# Editing a minibinder against the toxin YafQ

The target was a bacterial YafQ family toxin from a type II toxin-antitoxin system.

Target sequence: MKYALAQTSQFKRELKRAVRRGCDLAAIRDVVHQLADGIPLPPRHRDHALTGNFAGFRECHVTPDWLLVYLIDGKHRKNPTLSRIFKKVSSQT

Starting binder: MSDRERLEALLARLRAALARVPDEDSPDPDARQDRRFVRERHLESIAAVEAELRRGPDARLEYLGPGSYRLSSGIYVTTLEYLPDQ

Backbone model:
Amino acid sequence: MKYALAQTSQFKRELKRAVRRGCDLAAIRDVVHQLADGIPLPPRHRDHALTGNFAGFRECHVTPDWLLVYLIDGKHRKNPTLSRIFKKVSSQT
Amino acid sequence: MSDRERLEALLARLRAALARVPDEDSPDPDARQDRRFVRERHLESIAAVEAELRRGPDARLEYLGPGSYRLSSGIYVTTLEYLPDQ
């Protein structure tokens, strides 16, 4: 069953910022489509639940440099709501 | 490099990332929410890494990829940057 996709205004602003800073838009779109289709993400995306004050959110790696934090409706699991995109600090040697 | 040394390095990176989150209040409610979210994520990650270090010789750090780790507690830790412009 496919999920309805919701993009918050916060996500849209952060997406524009992330693209300006080098995030691959095609990669984000591909992950978003898989989430909306309810397809489990491949292991390389390291999709996982968050805990503590962030319980209910999930996080995955769109690319090695960029994270997507998203919410699935906790009562009904109807909508991946795309909340935030972050640049992580890569481990540079 | 031992897992303890890697945990200490990760802790230092998390603390540095937290320090880069601006302290000043913003009149923009969205910016305030973003700063709180990122700050709280860093604080939780720091606490989790400190708890792992307190395990002593049993402390472990699983490398999952650049900036991405899992602790023996099962908690995921990711080094985040605050992105200042909206």

All structures and binding effects described here were computed, not measured.

## Round 1: Q33V+D34I+S68E

In the binder's second helix, Gln33 grazed target Arg84, while Asp34 formed a salt bridge with that arginine and sat near the like-charged target Glu14. Binder Ser68, in the second strand, hydrogen-bonded to target His61.

The variant ranked lower and could not be placed reliably, so the starting design remained the reference, the best so far. The loss could not be traced to any one edit.

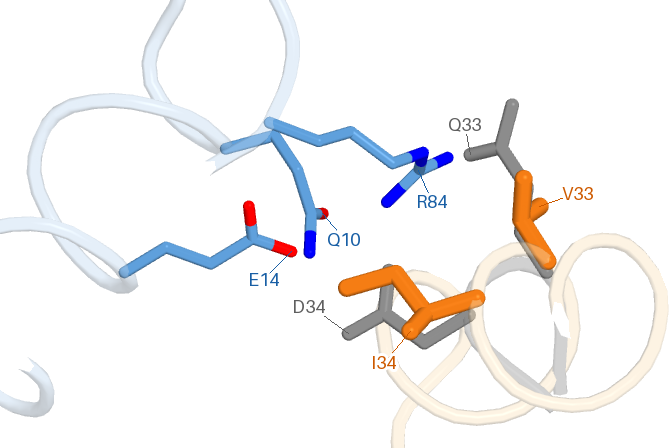
D34I and Q33V overlaid on the earlier pose, with old side chains gray, new ones orange, and target Gln10, Glu14 and Arg84 blue. Dashes in these pictures mark polar contacts in a single prediction; only those that persist from model to model count as bonds in the text.

## Round 2: E44A

Binder Glu44, in the second helix, lay against target Gly52, Asn53 and Phe54, hydrogen-bonding to both the backbone and side chain of Asn53.

Alanine scored below the reference and was dropped. It kept only the Phe54 contact, and binder Pro66 parted from target Ser90. The missing hydrogen bonds were the likely cost.

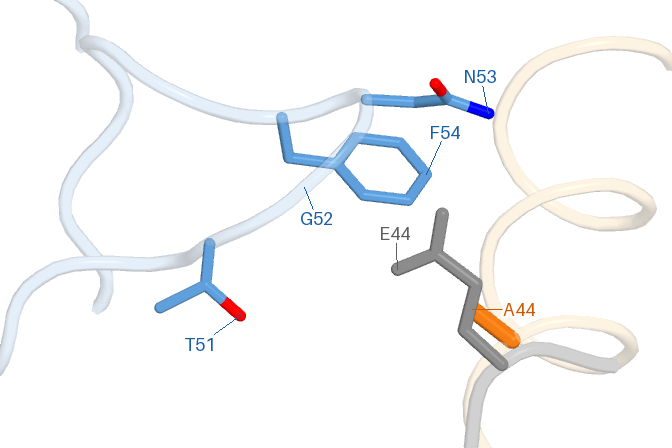
E44A beside target Thr51, Gly52, Asn53 and Phe54.

## Round 3: Q86M

Gln86, the binder's last residue, made only glancing contact with target Arg20.

Methionine ranked about level with the reference and was not kept. It rested on target Arg17, and binder Tyr63 gained a hydrogen bond to target Gln92, yet these additions brought no clear benefit.

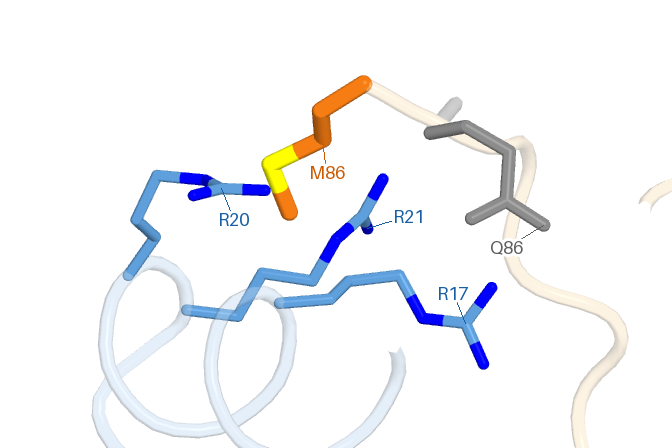
Q86M near target Arg17, Arg20 and Arg21, with the old binder overlaid on the new pose.

## Round 4: L80I

Binder Leu80, in the loop after the third strand, sat loosely beside target Leu67 and the stretch from Phe86 to Val89.

Isoleucine ranked higher and entered the reference. It settled against target Leu67 and Phe86. Its side chain is as large as leucine's but branches closer to the backbone, which probably suited this hydrophobic patch.

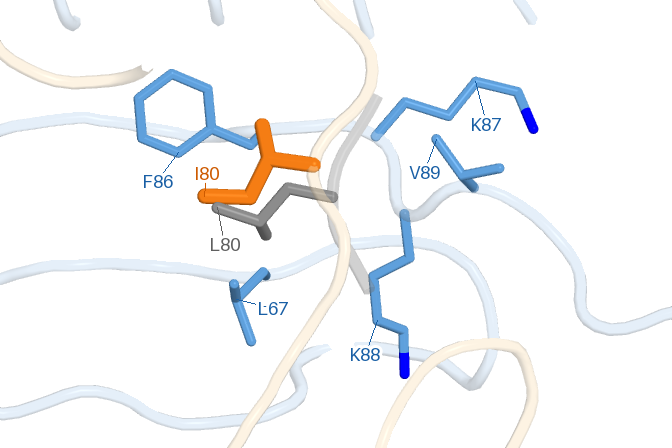
L80I among target Leu67, Phe86, Lys87, Lys88 and Val89.

## Round 5: F37M+R41N+I80M

In the binder's second helix, Phe37 nestled among target Phe54, Val69, Arg84 and Phe86. Binder Arg41 lay along target Leu50 and Phe54 and formed a salt bridge with Glu59. Binder Ile80 touched target Leu67 and Phe86.

The combination brought a large predicted loss and was discarded. No dependable binding arrangement emerged. Giving up an aromatic ring, a charge pair and a branched side chain together plausibly disrupted the center of the interface.

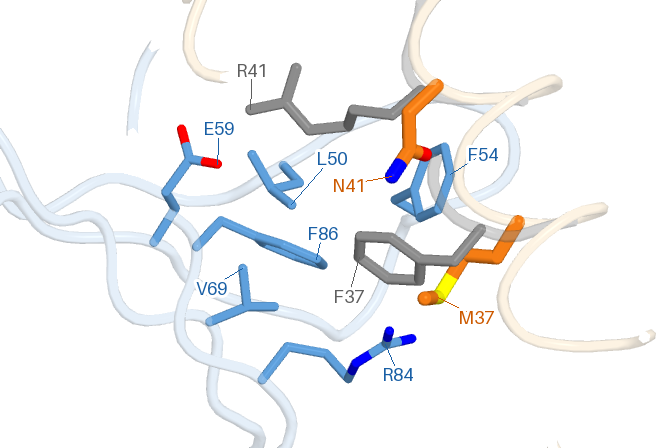
F37M and R41N overlaid on the earlier pose, with target Leu50, Phe54, Glu59, Val69, Arg84 and Phe86.

## Round 6: D85E

Asp85, in the binder's tail, brushed target Arg17.

The edit was predicted to be tolerated, with no gain, so the reference stood. The longer glutamate formed a salt bridge with target Arg13, while binder Ile80 lost contact with target Leu67. These changes may have offset each other.

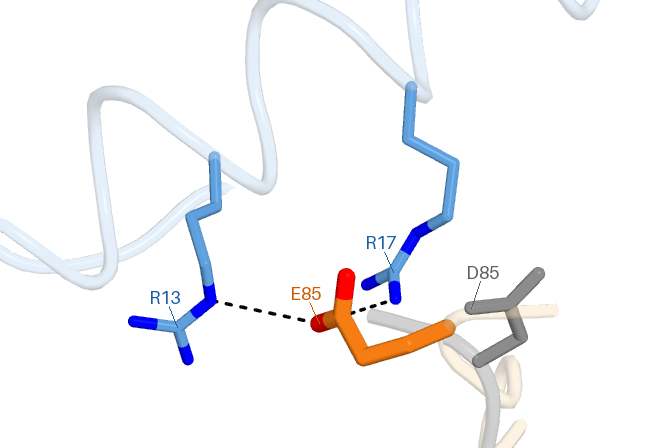
D85E with target Arg13 and Arg17.

## Round 7: Y76F+E81T+D85N

Binder Tyr76, in the third strand, leaned on target His48. In the following loop, binder Glu81 made a backbone-to-backbone hydrogen bond with target Lys87 and lay against Lys87 and Val89. Binder Asp85 skimmed target Arg17.

This variant ranked far worse and was set aside, its position on the target uncertain. Removing negative charges beside a basic surface may have hurt, though the lost tyrosine hydroxyl could also have mattered.

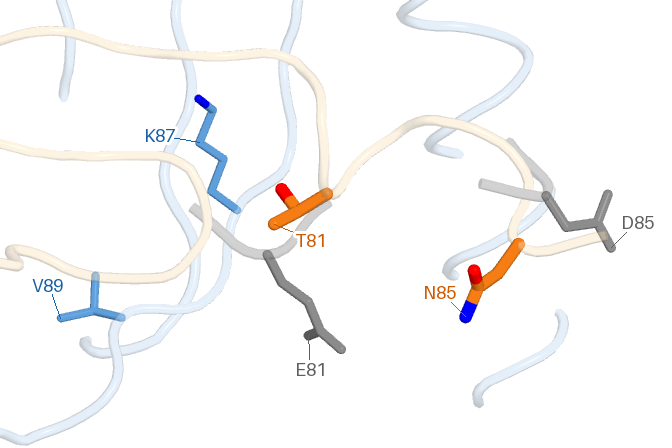
E81T and D85N with target Lys87 and Val89.

## Round 8: R41E

Binder Arg41 stretched across target Leu50 and Phe54 and paired with the target's Glu59.

Reversing its charge was predicted to be severely damaging, and arginine stayed. There was no trustworthy complex to inspect, but glutamate would be expected to repel target Glu59 and cover less of the neighboring hydrophobic surface.

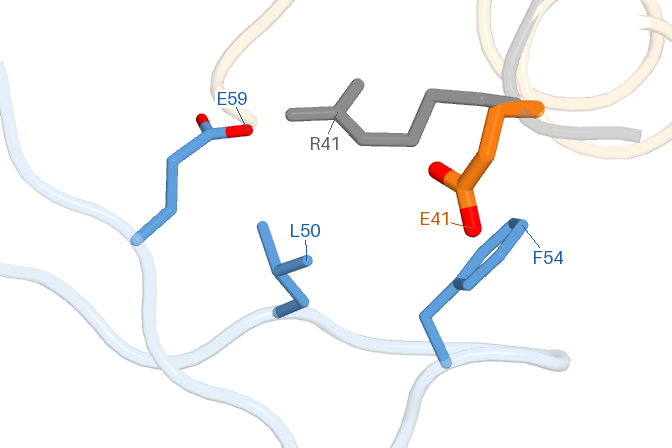
R41E overlaid on the earlier pose, with target Leu50, Phe54 and Glu59.

## Round 9: L64D+D85E

Binder Leu64, in the first strand, rested against target Arg46, and binder Asp85 lightly touched target Arg17.

The pair scored above the reference, and both edits were carried forward. Binder Asp64 stayed against target Arg46 and added a salt bridge to it. Binder Glu85 only grazed target Arg17, and binder Asp34 lost a salt bridge to target Arg13. Since D85E alone had been neutral, the new charge pair at position 64 was the likelier source of the gain.

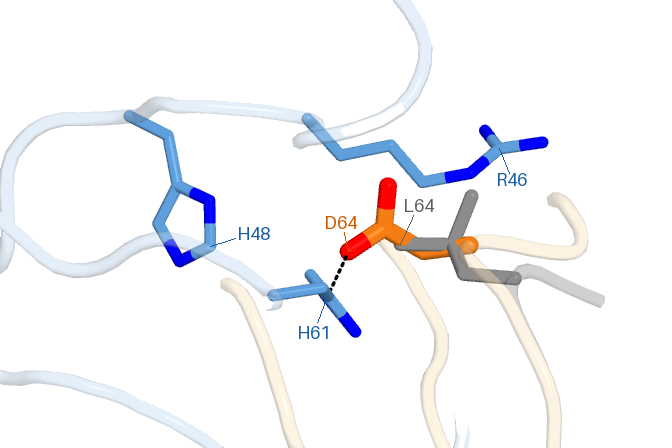
L64D beside target Arg46, His48 and His61.

## Round 10: Q33F

Binder Gln33 lay just within reach of target Gln10 and Arg84.

Phenylalanine scored about the same and was not adopted. Its ring met target Leu82 and Arg84, and other contacts shifted: binder Phe37, for example, traded target Arg84 for Val69, and binder Glu44 left target Gly52. The edit seemed to redistribute contacts without improving the overall fit.

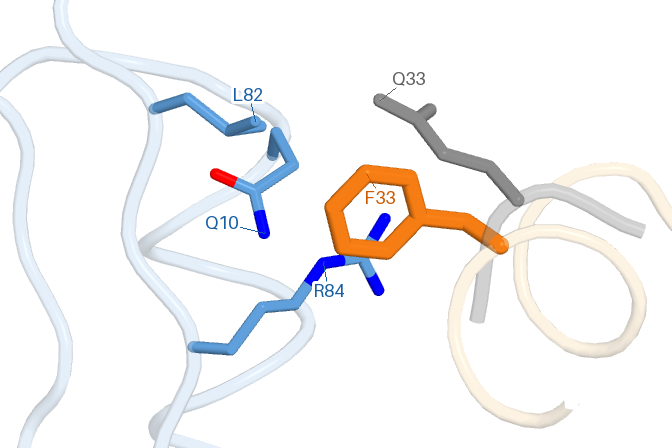
Q33F with target Gln10, Leu82 and Arg84.

## Round 11: F37L+L83T+P84M

Binder Phe37 sat against target Phe54, Arg84 and Phe86. In the binder's tail, Leu83 touched target Arg17 and Arg21, with its backbone hydrogen-bonded to Arg17. Binder Pro84 brushed the same arginines.

The variant scored far below the reference and was rejected, with no reliable placement. As in round 5, losing the Phe37 ring was a plausible cause, but neither round isolated it.

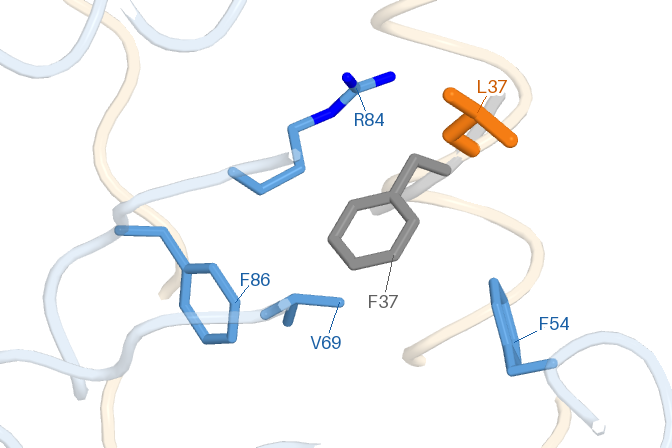
F37L overlaid on the earlier pose, with target Phe54, Val69, Arg84 and Phe86.

## Round 12: D34T

Binder Asp34 held its negative charge close to that of target Glu14.

Threonine was predicted to be advantageous and joined the reference. It hydrogen-bonded to target Arg84, probably relieving the repulsion while still offering a polar partner. Isoleucine in round 1 had also removed the charge, but it lacked a hydroxyl and came with other edits.

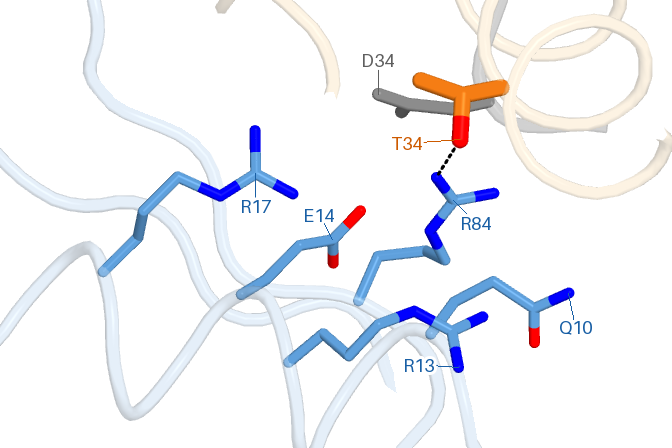
D34T among target Gln10, Arg13, Glu14, Arg17 and Arg84.

## Round 13: E81P

In this reference, binder Glu81 formed a salt bridge with target Arg21 and lay against target Lys87, sharing a backbone hydrogen bond with it.

Proline ranked far lower and was dropped, and its complex could not be modelled with confidence. Proline has no charge or backbone NH and restricts the chain's shape, so it may have undone both the salt bridge and the backbone pairing.

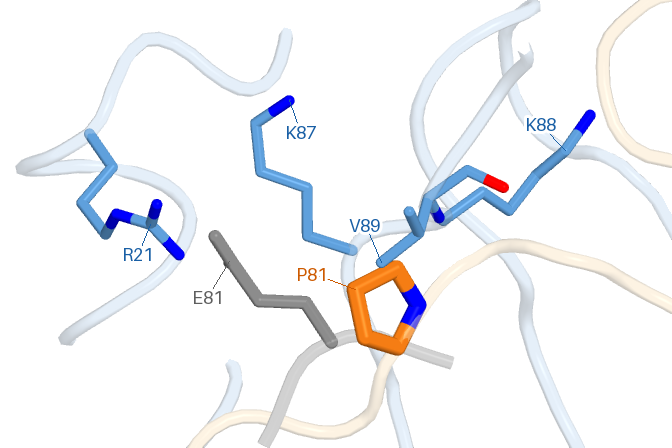
E81P overlaid on the earlier pose, with target Arg21, Lys87, Lys88 and Val89.

## Round 14: Q86R

Binder Gln86 had marginal contact with target Arg17 and Arg20.

The ranking hardly moved, and the reference was retained. The new arginine merely skimmed target Arg17. Together with round 3, this suggested that the side chain at the binder's tip mattered little.

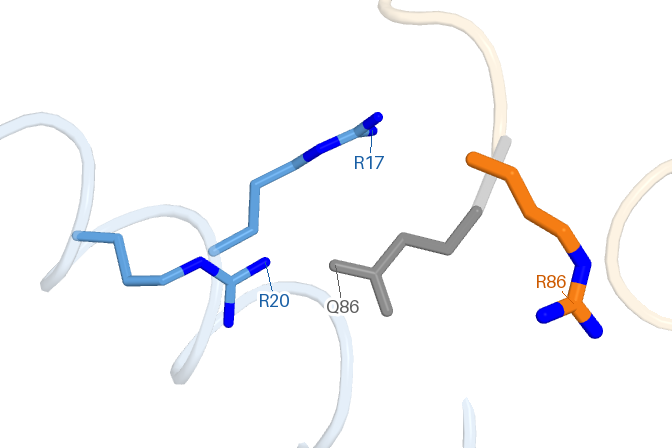
Q86R near target Arg17 and Arg20.

## Round 15: E40S+E44L

Glu40 and Glu44, a turn apart on the binder's second helix, both touched target Phe54. Glu44 also met target Gly52 and Asn53, hydrogen-bonding to the latter.

A large predicted loss ruled this pair out. Both new side chains still reached target Phe54, but the Gly52 and Asn53 contacts disappeared. That echoed round 2 and suggested that hydrophobic contact could not replace the hydrogen bonds, although E40S may have contributed.

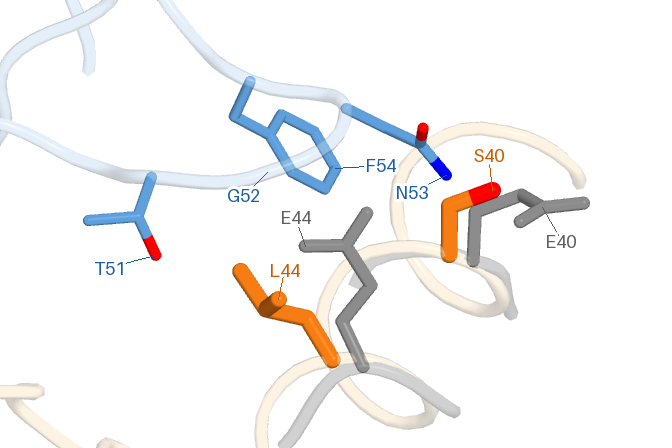
E44L and E40S with target Thr51, Gly52, Asn53 and Phe54.

## Round 16: G65Y+L83D+E85Q

Binder Gly65, in the first strand, scarcely reached target Arg46. In the binder's tail, Leu83 rested on target Arg21 and Glu85 grazed target Arg17.

The variant ranked better and became the reference. Binder Tyr65 spread across target Arg46, His61, Thr63 and Pro64. Binder Asp83 formed salt bridges with target Arg17 and Arg21, and binder Gln85 settled against that same Arg17.

Elsewhere, binder Asp28 paired with target Arg13 and binder Asp30 engaged target Ser9 and Gln10, while binder Pro84 lost a backbone hydrogen bond to target Arg17. Both the added ring and the better charge matching may have helped.

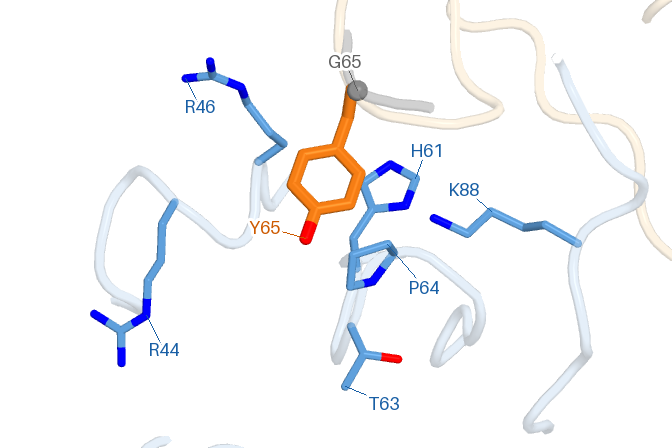
G65Y among target Arg44, Arg46, His61, Thr63, Pro64 and Lys88.

## Round 17: E81G

Binder Glu81 still held target Arg21 through its charge and target Lys87 through packing and backbone pairing.

Glycine scored far below the reference and was not kept. Only a faint contact with target Phe86 remained at this position. Binder Ile80 picked up target Lys88, but the recent contacts of binder Asp28 and Asp30 vanished. Glycine can form backbone hydrogen bonds, so their absence here suggested that the glutamate side chain had also helped hold the loop in place.

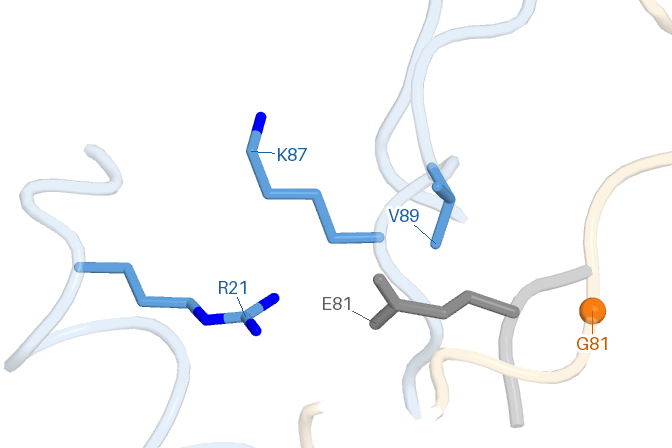
E81G with target Arg21, Lys87 and Val89.

## Round 18: R13Y+E44P

The binder's own Arg13, in its first helix, brushed target Ser90 and Ser91. Binder Glu44 lay along target Gly52 to Phe54, hydrogen-bonded to Asn53.

The edits were predicted to be strongly damaging and were discarded, with no convincing bound structure. Proline would remove those hydrogen bonds and could distort the helix, though an effect of R13Y could not be excluded.

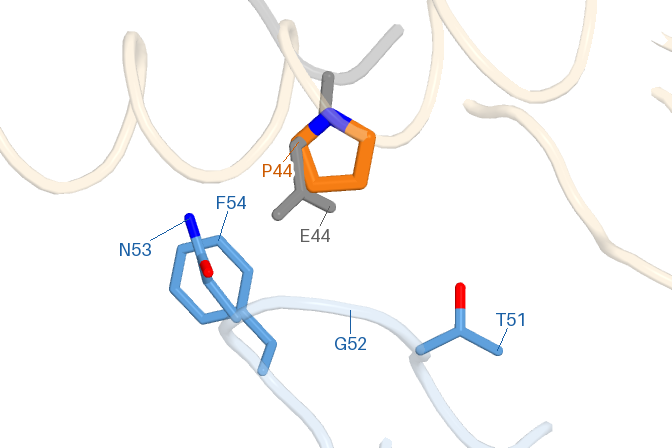
E44P beside target Thr51, Gly52, Asn53 and Phe54.

## Round 19: E44A+Y65G+Q85D

Binder Glu44 engaged target Gly52, Asn53 and Phe54, binder Tyr65 covered target Arg46, His61, Thr63 and Pro64, and binder Gln85 touched target Arg17.

The variant ranked worse, leaving the reference unchanged. On the binder, Ala44 only grazed target Thr51 and Gly52, Gly65 had no consistent partner, and Asp85 hardly reached target Arg17. Binder Asp28 and Asp30 also lost polar contacts, though binder Phe37 gained target Val69. E44A had caused a predicted loss alone, so the cost of the other edits remained unclear.

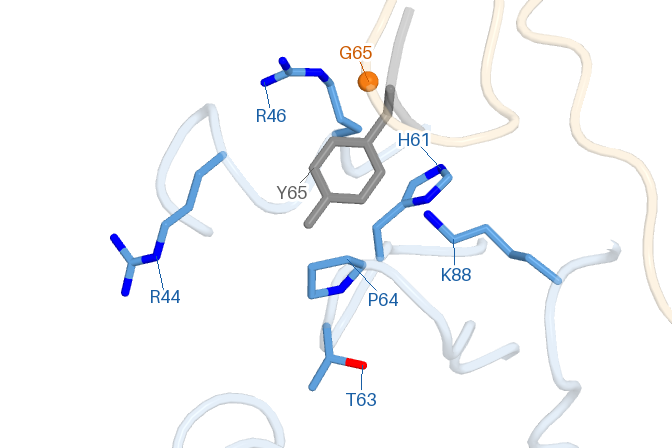
Y65G among target Arg44, Arg46, His61, Thr63, Pro64 and Lys88.

## The best design

The design from round 16 was the overall best. It carried D34T+L64D+G65Y+L80I+L83D+D85Q, ranked far better than the start, and had a confidently predicted interface.

Final binder: MSDRERLEALLARLRAALARVPDEDSPDPDARQTRRFVRERHLESIAAVEAELRRGPDARLEYDYPGSYRLSSGIYVTTIEYDPQQ

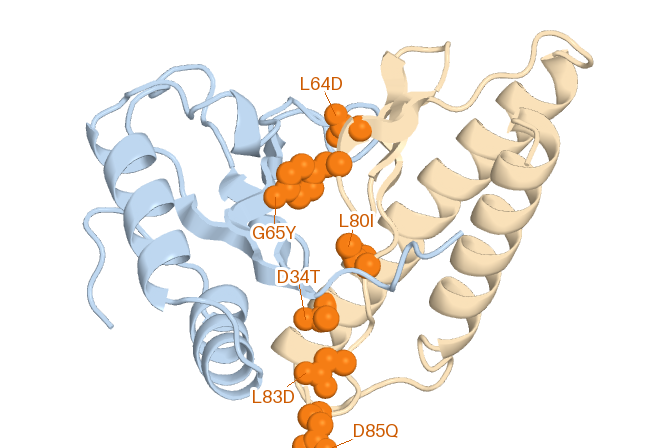
The whole final complex, with the target pale blue, the binder pale orange, and side chains that differ from the start as orange spheres.

## What this target wants from a binder

The predictions favored a helix laid across target Phe54 and Phe86, with well-matched polar contacts around it. The clearest requirements on that helix were binder Arg41, paired with target Glu59, and binder Glu44, hydrogen-bonded to target Asn53. An aromatic ring at binder position 37 also looked worth keeping, although it was never edited alone. At binder position 34, near target Glu14, neutral threonine was preferred to aspartate.

In the binder's last loop, the predictions favored branched, hydrophobic Ile80 against target Leu67 and Phe86, followed by Glu81 linking target Arg21 and the backbone of target Lys87.

Acidic side chains appeared to suit several target arginines, with binder Asp64 facing Arg46 and binder Asp83 facing Arg17 and Arg21. Binder Tyr65 added broad contact around target His61 and Pro64. The support for binder Tyr65, Asp83 and Gln85 applied to them as a group.

The predictions argued against reversing the charge at binder position 41, stripping the hydrogen bonds from position 44, or placing proline or glycine at position 81. Extra hydrophobic contact at binder positions 33 and 86 was tolerated but brought no predicted gain.